The target is a serine phosphatase from Paenibacillus.

Target sequence: MDDRLDRAPCGYLTVQEDCTILESNQTLAKLLGSESSKLAGRPLHSVLAVSSRIFFQIYFFPLMHLEGKVEEMYLSLQAVSGQEIPVLLNAVRREREGKTVFECILVPMRRRMEYEQQLSASEHAVSKAKLELERLERTLERKRKEWLELNGRTPGGESAEAHSS

Starting binder: MSLLIEYAEEFARLQPHDPLAQAIAEELKKQAEENGSDDEDLIDYDAILEVHKEEAKKRKEAEKQ

Here is the predicted structure of the unmutated complex.
């Protein structure tokens, strides 16, 4: 493996169509707490967090077969320590000596993922608050109408405008 | 709640602006609800593939405009 790729500031991984790891760079091995020679020959799912294993089956592999590439896929790796490492994946399908391989670049995304999750949570909180406000407004309008119906026979009183403060 | 539903919701949350990821997550949730099971072996991959094909058609049509 070229020295620059072996030490690139991103993980590099080549996978066979049967999900066997062919090669990896030093950066990926260090991220996982392993060595490149020990990763070769292992199944790809052995370095994925449990939830990300299903994402490969339902998203990654169909895209690779239909489109020949996957771009900006978020997933988590699982280090030997058990630590989950959020990464961004780009991959392309290639032919090597008549066999299909998947070449993958993995960029660690811990700080970016935490920030994106905070933004998403804030957006959901605002959306929920807006829905709750709309629900309260409907409730108040219903209550106002009920009050007006009950007081439609108000004897001579128009006290509603008396207190504009 | 079903573990598959949790995974589908997590996947959709991780890819919030990816229509394919959203569609795949919805299909997985639908299957999990219909089966009442967390078993990954019960996933209908043919249905998943059809979602991929439909989303690819939508993307190509949008690129023509």

All structures and binding outcomes here come from computational prediction, not from experiment.

What do L14F and Q15I do to the starting binder, the first reference? Its Leu14 touches the target's Met113, and its Gln15 rests against target Tyr74, hydrogen-bonding to that residue's backbone.

Result: The variant is a poorer predicted binder. Phe14 adds contacts with target Phe55 and Tyr74, while Ile15 turns to target Tyr59. A hydrocarbon side chain cannot make the hydrogen bond, which may outweigh the added packing.

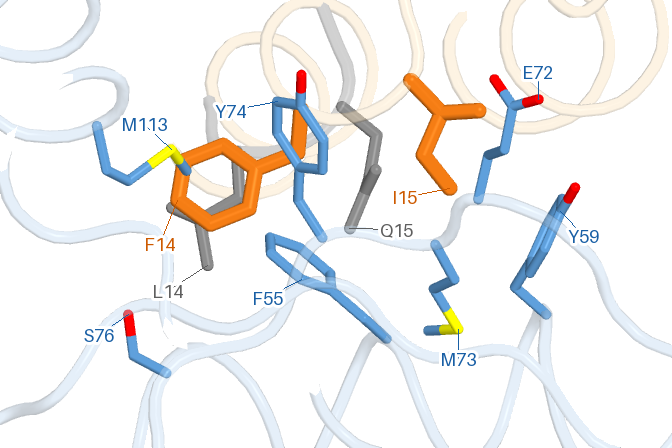
L14F and Q15I near target Phe55, Tyr59, Tyr74 and Met113, with old side chains gray, new ones orange and target residues blue. In every panel, a dashed line is a polar contact in that particular model; the text goes by what most predictions agree on, which may be fewer bonds.

How do M1Q and K53I fare? Binder Met1 has no steady target contact, and Lys53, in helix 3, only grazes the target's Leu66.

Result: This is a better predicted binder and becomes the reference. Neither new residue steadily touches the target, so any effect is probably indirect. Elsewhere, binder Phe11 gains target Met73 and binder Leu28 gains target Phe55 and Ile58, though two other contacts lapse.

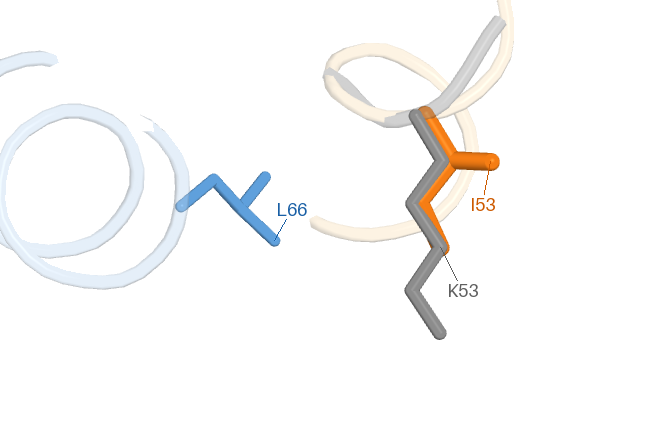
K53I beside target Leu66.

What about A8Q with E40D? Ala8, in binder helix 1, brushes target Phe55, and the loop residue Glu40 lies against target Ile54.

Result: A far poorer predicted binder emerges. Neither replacement holds a target contact, and binder Phe11 and Leu28 lose Met73 and Phe55, respectively. Aspartate may be too short to reach Ile54, though Gln8 could also be responsible.

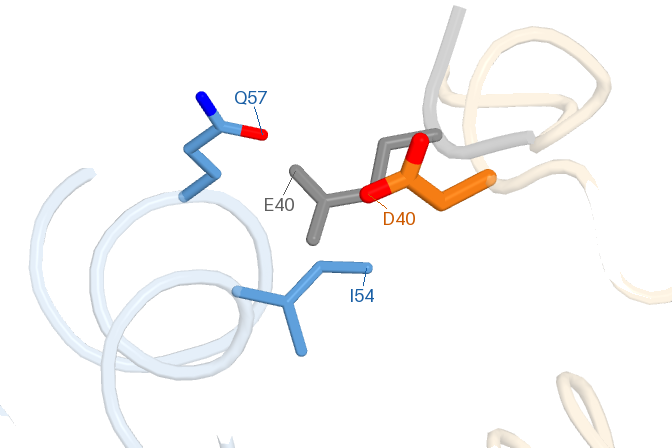
E40D near target Ile54 and Gln57.

What happens with A21L and E40M? Ala21, in binder helix 2, barely reaches target Tyr59, while Glu40 meets target Ile54.

Result: The pair makes a much poorer predicted binder. Leu21 packs against Tyr59 and Met40 keeps Ile54, but binder Phe11 loses both Tyr59 and Met73. The larger leucine may crowd Phe11 out of position.

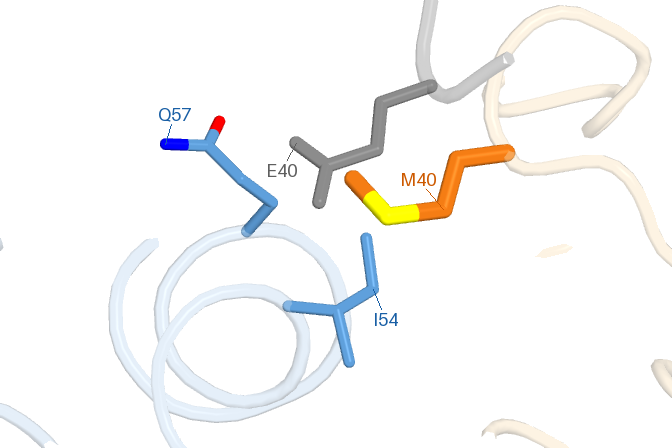
E40M near target Ile54 and Gln57.

How does the binder respond to E40K and H52R? Glu40 touches target Ile54. His52, in helix 3, hydrogen-bonds to the backbone of target Ile58 and contacts Tyr59, Pro62 and Leu66.

Result: It becomes a far poorer predicted binder. Lys40 has no steady contact, and Arg52 retains only Pro62. A long, flexible arginine probably cannot reproduce the compact ring's combination of packing and hydrogen bonding.

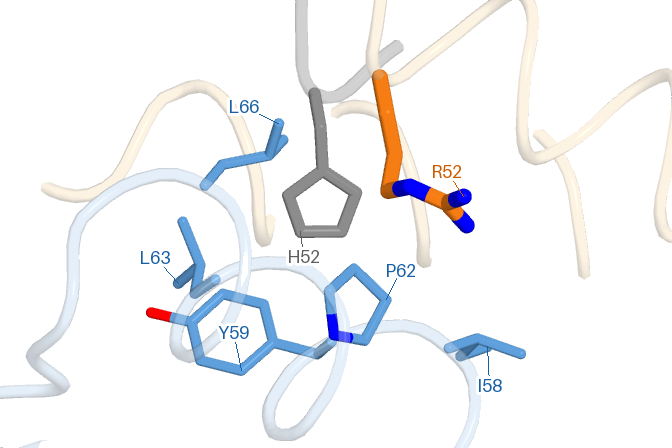
H52R among target Ile58, Tyr59, Pro62, Leu63 and Leu66.

What if A8L accompanies Q15I? Binder Ala8 skims target Phe55, and Gln15 bonds to the backbone of target Tyr74.

Result: The variant is a far poorer predicted binder and cannot be placed reliably on the target. Isoleucine cannot supply the hydrogen bond, and leucine may be too large for position 8, but no contacts confirm either explanation.

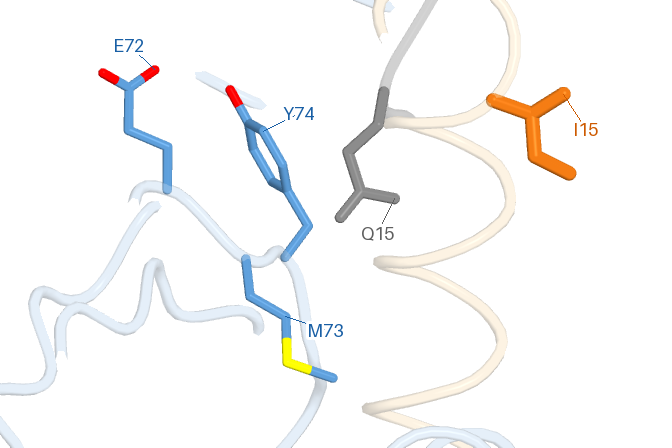
Q15I, overlaid on the reference pose, near target Glu72, Met73 and Tyr74.

Do Y7H and I43F make a difference? Tyr7, in binder helix 1, covers target Val50, Ser51 and Phe55, and the loop residue Ile43 touches target Ile54.

Result: Predicted binding is about the same, so the reference stays. His7 keeps Val50 and Ser51, and Phe43 keeps Ile54. Both sites appear to accept another sizeable side chain.

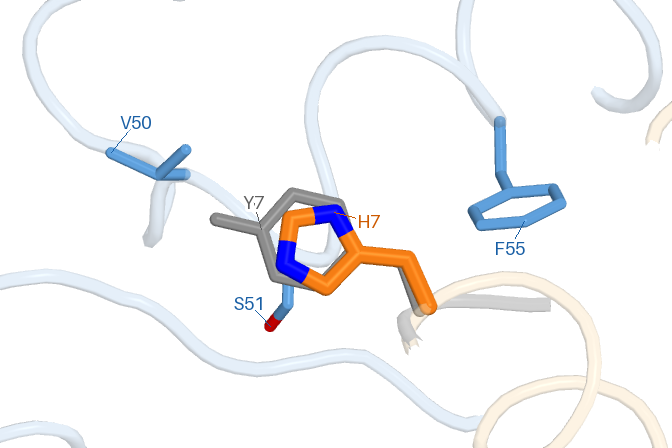
Y7H beside target Val50, Ser51 and Phe55.

What comes of Y7S and Q15G? Binder Tyr7 lies on target Val50, Ser51 and Phe55, while Gln15 holds target Tyr74.

Result: Together they give a much poorer predicted binder. Ser7 only brushes target Ser51 and Ile54, and Gly15 has no steady contact. Removing both packing surface and a hydrogen bond likely explains the drop.

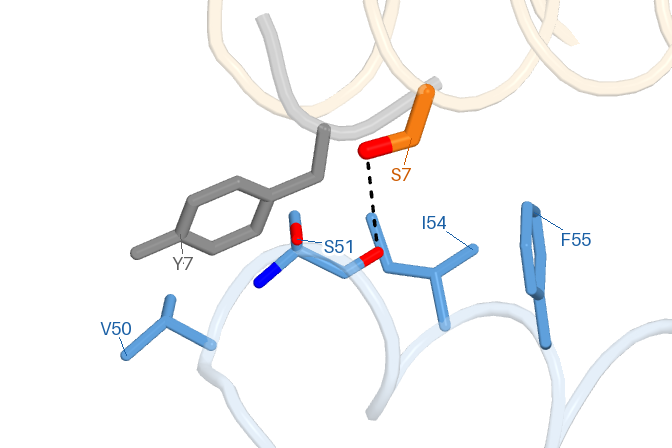
Y7S near target Val50, Ser51, Ile54 and Phe55.

How do two leucines, F11L and Q15L, perform? Phe11, in binder helix 1, spans target Phe55, Tyr59 and Met73, and Gln15 bonds to target Tyr74.

Result: This is a far poorer predicted binder. Leu11 reaches only Phe55, and Leu15 trades Tyr74 for Tyr59. Leucine seems too small to bridge the patch that the aromatic ring covers, and the hydrogen bond is gone too.

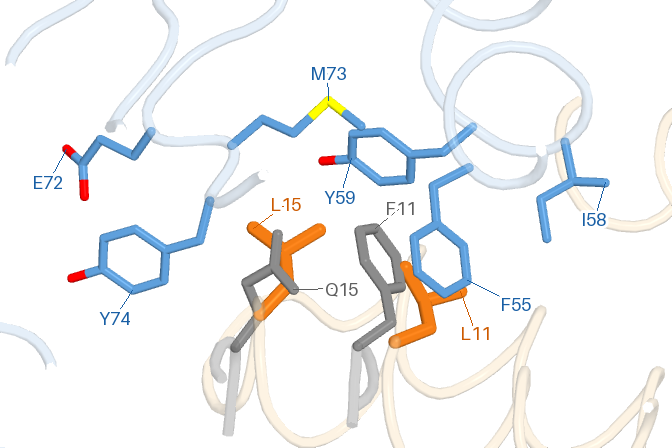
F11L and Q15L near target Phe55, Tyr59, Met73 and Tyr74.

What is the effect of L28F and E40Q? Leu28, in binder helix 2, sits on target Ile54, Phe55 and Ile58, and Glu40 also touches Ile54.

Result: The variant is neither a better nor a poorer predicted binder and is not kept. Both replacements preserve those contacts. The hydrophobic patch apparently has room for a ring, and glutamine's fit suggests that position 40 does not need a charge.

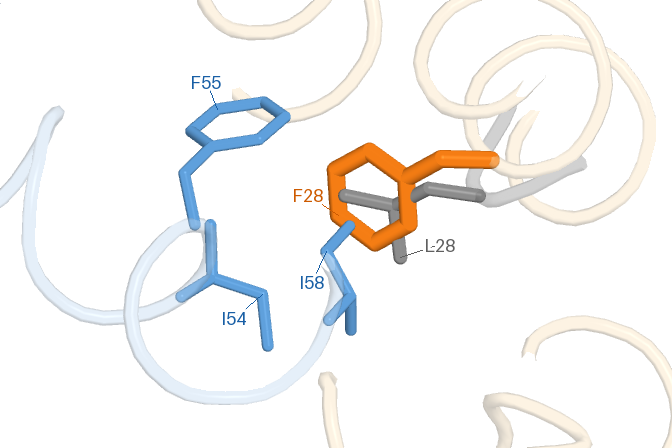
L28F against target Ile54, Phe55 and Ile58.

What follows from Y7R and R59N? Binder Tyr7 contacts target Val50, Ser51 and Phe55, and Arg59, in helix 3, forms a salt bridge with target Glu67.

Result: Predicted binding hardly moves, and the reference stands. Arg7 still meets Ser51 and Phe55, perhaps through its long aliphatic stem. Asn59 loses the salt bridge, which therefore seems dispensable.

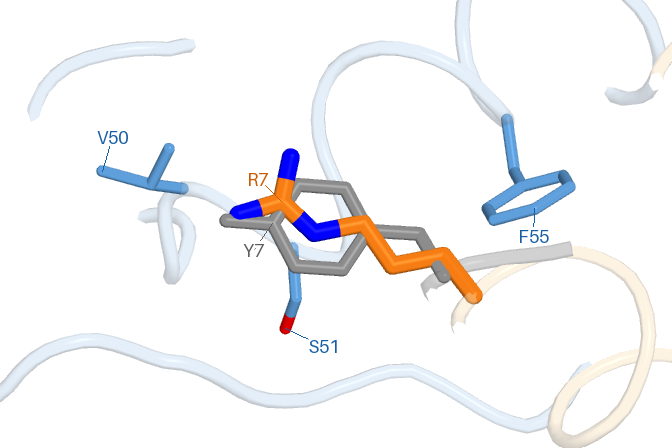
Y7R beside target Val50, Ser51 and Phe55.

What about Q15H with R59W? Binder Gln15 bonds to target Tyr74, and binder Arg59 pairs with target Glu67.

Result: A far poorer predicted binder results, with no dependable placement. Since the salt bridge appears expendable, the likelier causes are a histidine ring ill suited to the backbone bond or the bulk of tryptophan.

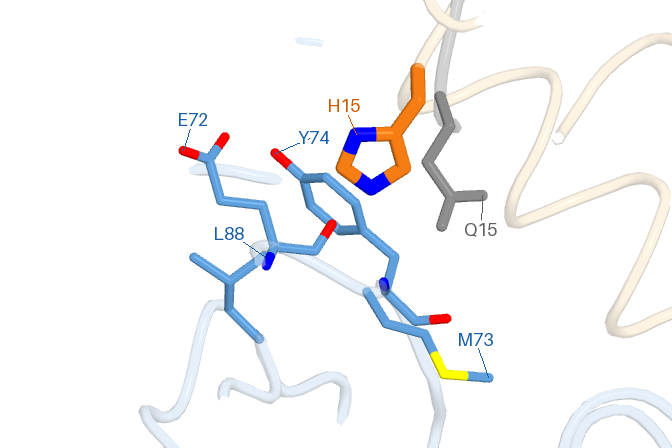
Q15H, superimposed on the reference pose, near target Glu72, Met73, Tyr74 and Leu88.

How do A8Y and A21Y turn out? These binder alanines lightly touch target Phe55 and Tyr59, respectively.

Result: The variant is a much poorer predicted binder, and its position on the target is uncertain. Light contact need not mean spare room, and two tyrosines may overfill the space.

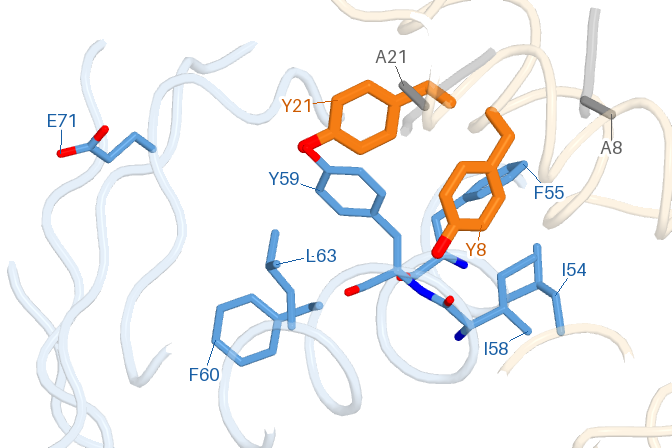
A8Y and A21Y, overlaid on the reference pose, near target Ile54, Phe55, Ile58 and Tyr59.

What do D18S and I43V bring? Both are in binder loops, where Asp18 hydrogen-bonds to target Tyr59 and Ile43 touches target Ile54.

Result: They yield a far poorer predicted binder without a trustworthy pose. Serine may be too short to replace a carboxylate that accepts the tyrosine's hydrogen bond, although the smaller valine could contribute.

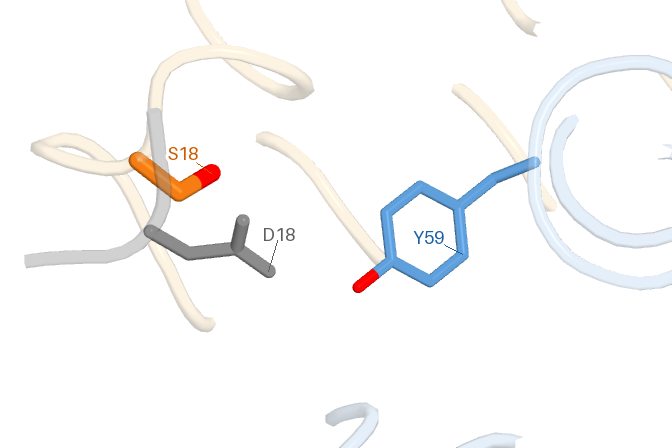
D18S, laid over the reference pose, beside target Tyr59.

What happens when Q15L joins L20R? Binder Gln15 bonds to target Tyr74, and Leu20, in helix 2, rests on target Tyr59 and Leu63.

Result: This is a far poorer predicted binder. Arg20 keeps Leu63 and forms a salt bridge with target Glu67, but leaves Tyr59. Leu15 again abandons Tyr74, and the new charge pair apparently cannot compensate.

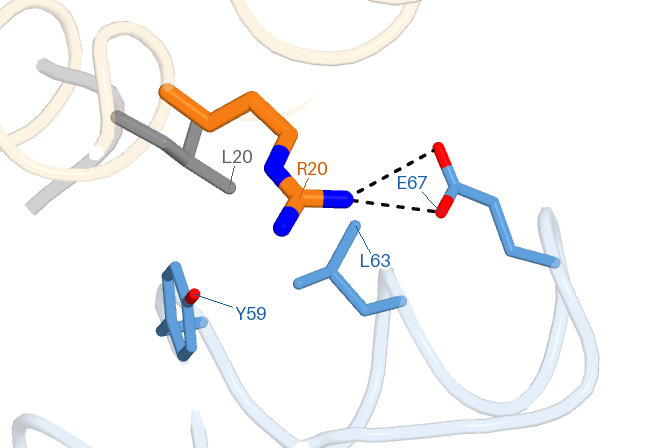
L20R near target Tyr59, Leu63 and Glu67.

How does F11L fare with D18E? Binder Phe11 bridges target Phe55, Tyr59 and Met73, and Asp18 bonds to Tyr59.

Result: The combination is a poorer predicted binder. Leu11 once more touches only Phe55, and Glu18 merely grazes Tyr59. The extra methylene probably misplaces the carboxylate, so both changes loosen the hold on that tyrosine.

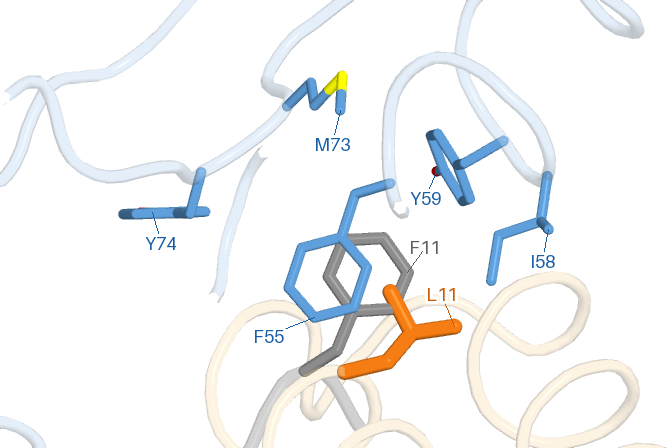
F11L near target Phe55, Tyr59 and Met73.

What do F11V and H52I do? Binder Phe11 contacts target Phe55, Tyr59 and Met73, while His52 bonds to target Ile58 and touches Tyr59, Pro62 and Leu66.

Result: The variant is a far poorer predicted binder, with no reliable bound arrangement. Replacing both rings with branched aliphatic side chains plausibly strips packing and a hydrogen bond from the center of the interface.

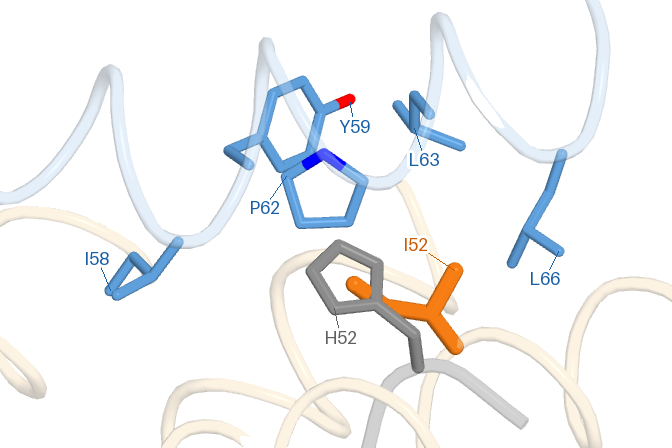
H52I near target Ile58, Tyr59, Pro62, Leu63 and Leu66.

What about D18S together with E40D? Binder Asp18 bonds to target Tyr59, and Glu40 leans on target Ile54.

Result: A much poorer predicted binder comes out, and its placement is unresolved. Both side chains may fall short of their partners, but neither change is tested alone.

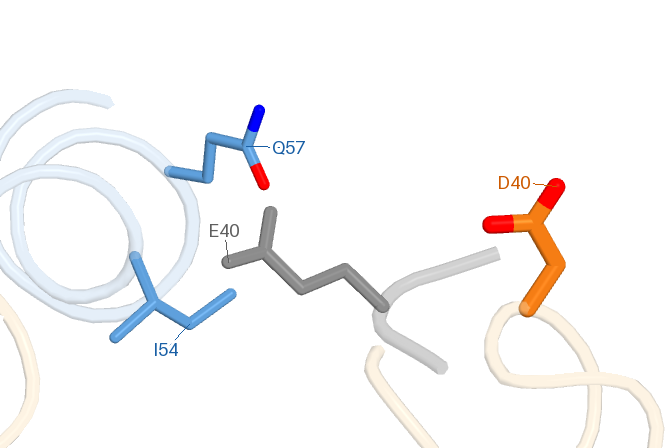
E40D, overlaid on the reference pose, near target Ile54 and Gln57.

What comes of Q15N and I24V? Binder Gln15 packs against target Tyr74 and bonds to its backbone, and Ile24, in helix 2, touches target Ile58.

Result: The variant is a better predicted binder and becomes the reference. Asn15 preserves both Tyr74 interactions, and Val24 contacts target Phe55 as well as Ile58. Binder Leu14 also gains target Leu75, and Ala21 settles on target Tyr59. Slightly smaller side chains of the same chemistry may allow a closer fit, though the credit cannot be divided.

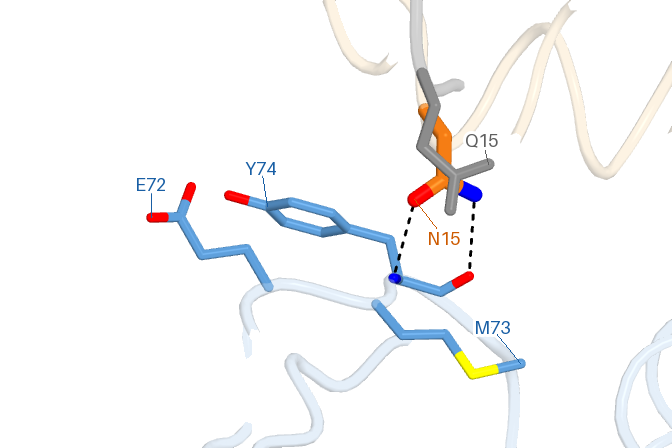
Q15N beside target Glu72, Met73 and Tyr74.

The best design carries M1Q, K53I, Q15N and I24V. It is a far better predicted binder than the start, with a confidently modelled interface.

Final binder: QSLLIEYAEEFARLNPHDPLAQAVAEELKKQAEENGSDDEDLIDYDAILEVHIEEAKKRKEAEKQ

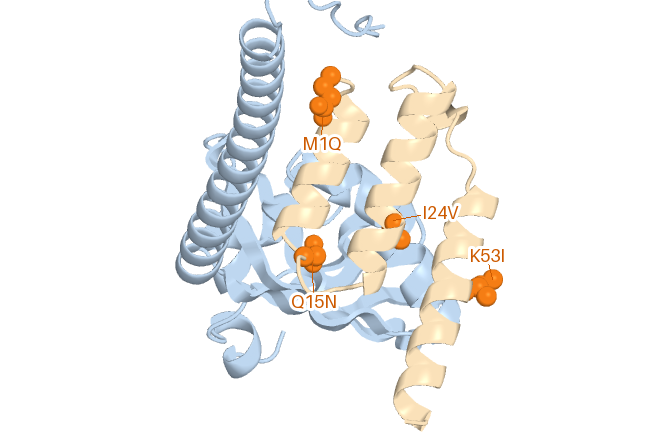
The final complex, with the target pale blue, the binder pale orange and side chains that differ from the start as orange spheres.

The predictions favor hydrophobic coverage of the target's Ile54, Phe55, Ile58 and Tyr59, supplied by an aromatic ring at binder position 11 and nonpolar side chains at 20, 24 and 28. They also favor three hydrogen bonds: an amide at binder position 15 to the Tyr74 backbone, binder Asp18 to Tyr59, and binder His52 to the Ile58 backbone.

At the edges, binder position 7 accepts several large side chains, 40 does best with glutamate or glutamine, 43 takes isoleucine or phenylalanine, and the salt bridge to target Glu67 looks optional. Because the changes come in pairs, these preferences are inferences. The predictions argue against enlarging binder Ala8 or Ala21, shrinking Phe11, or trading any of the three hydrogen bonds for hydrophobic bulk.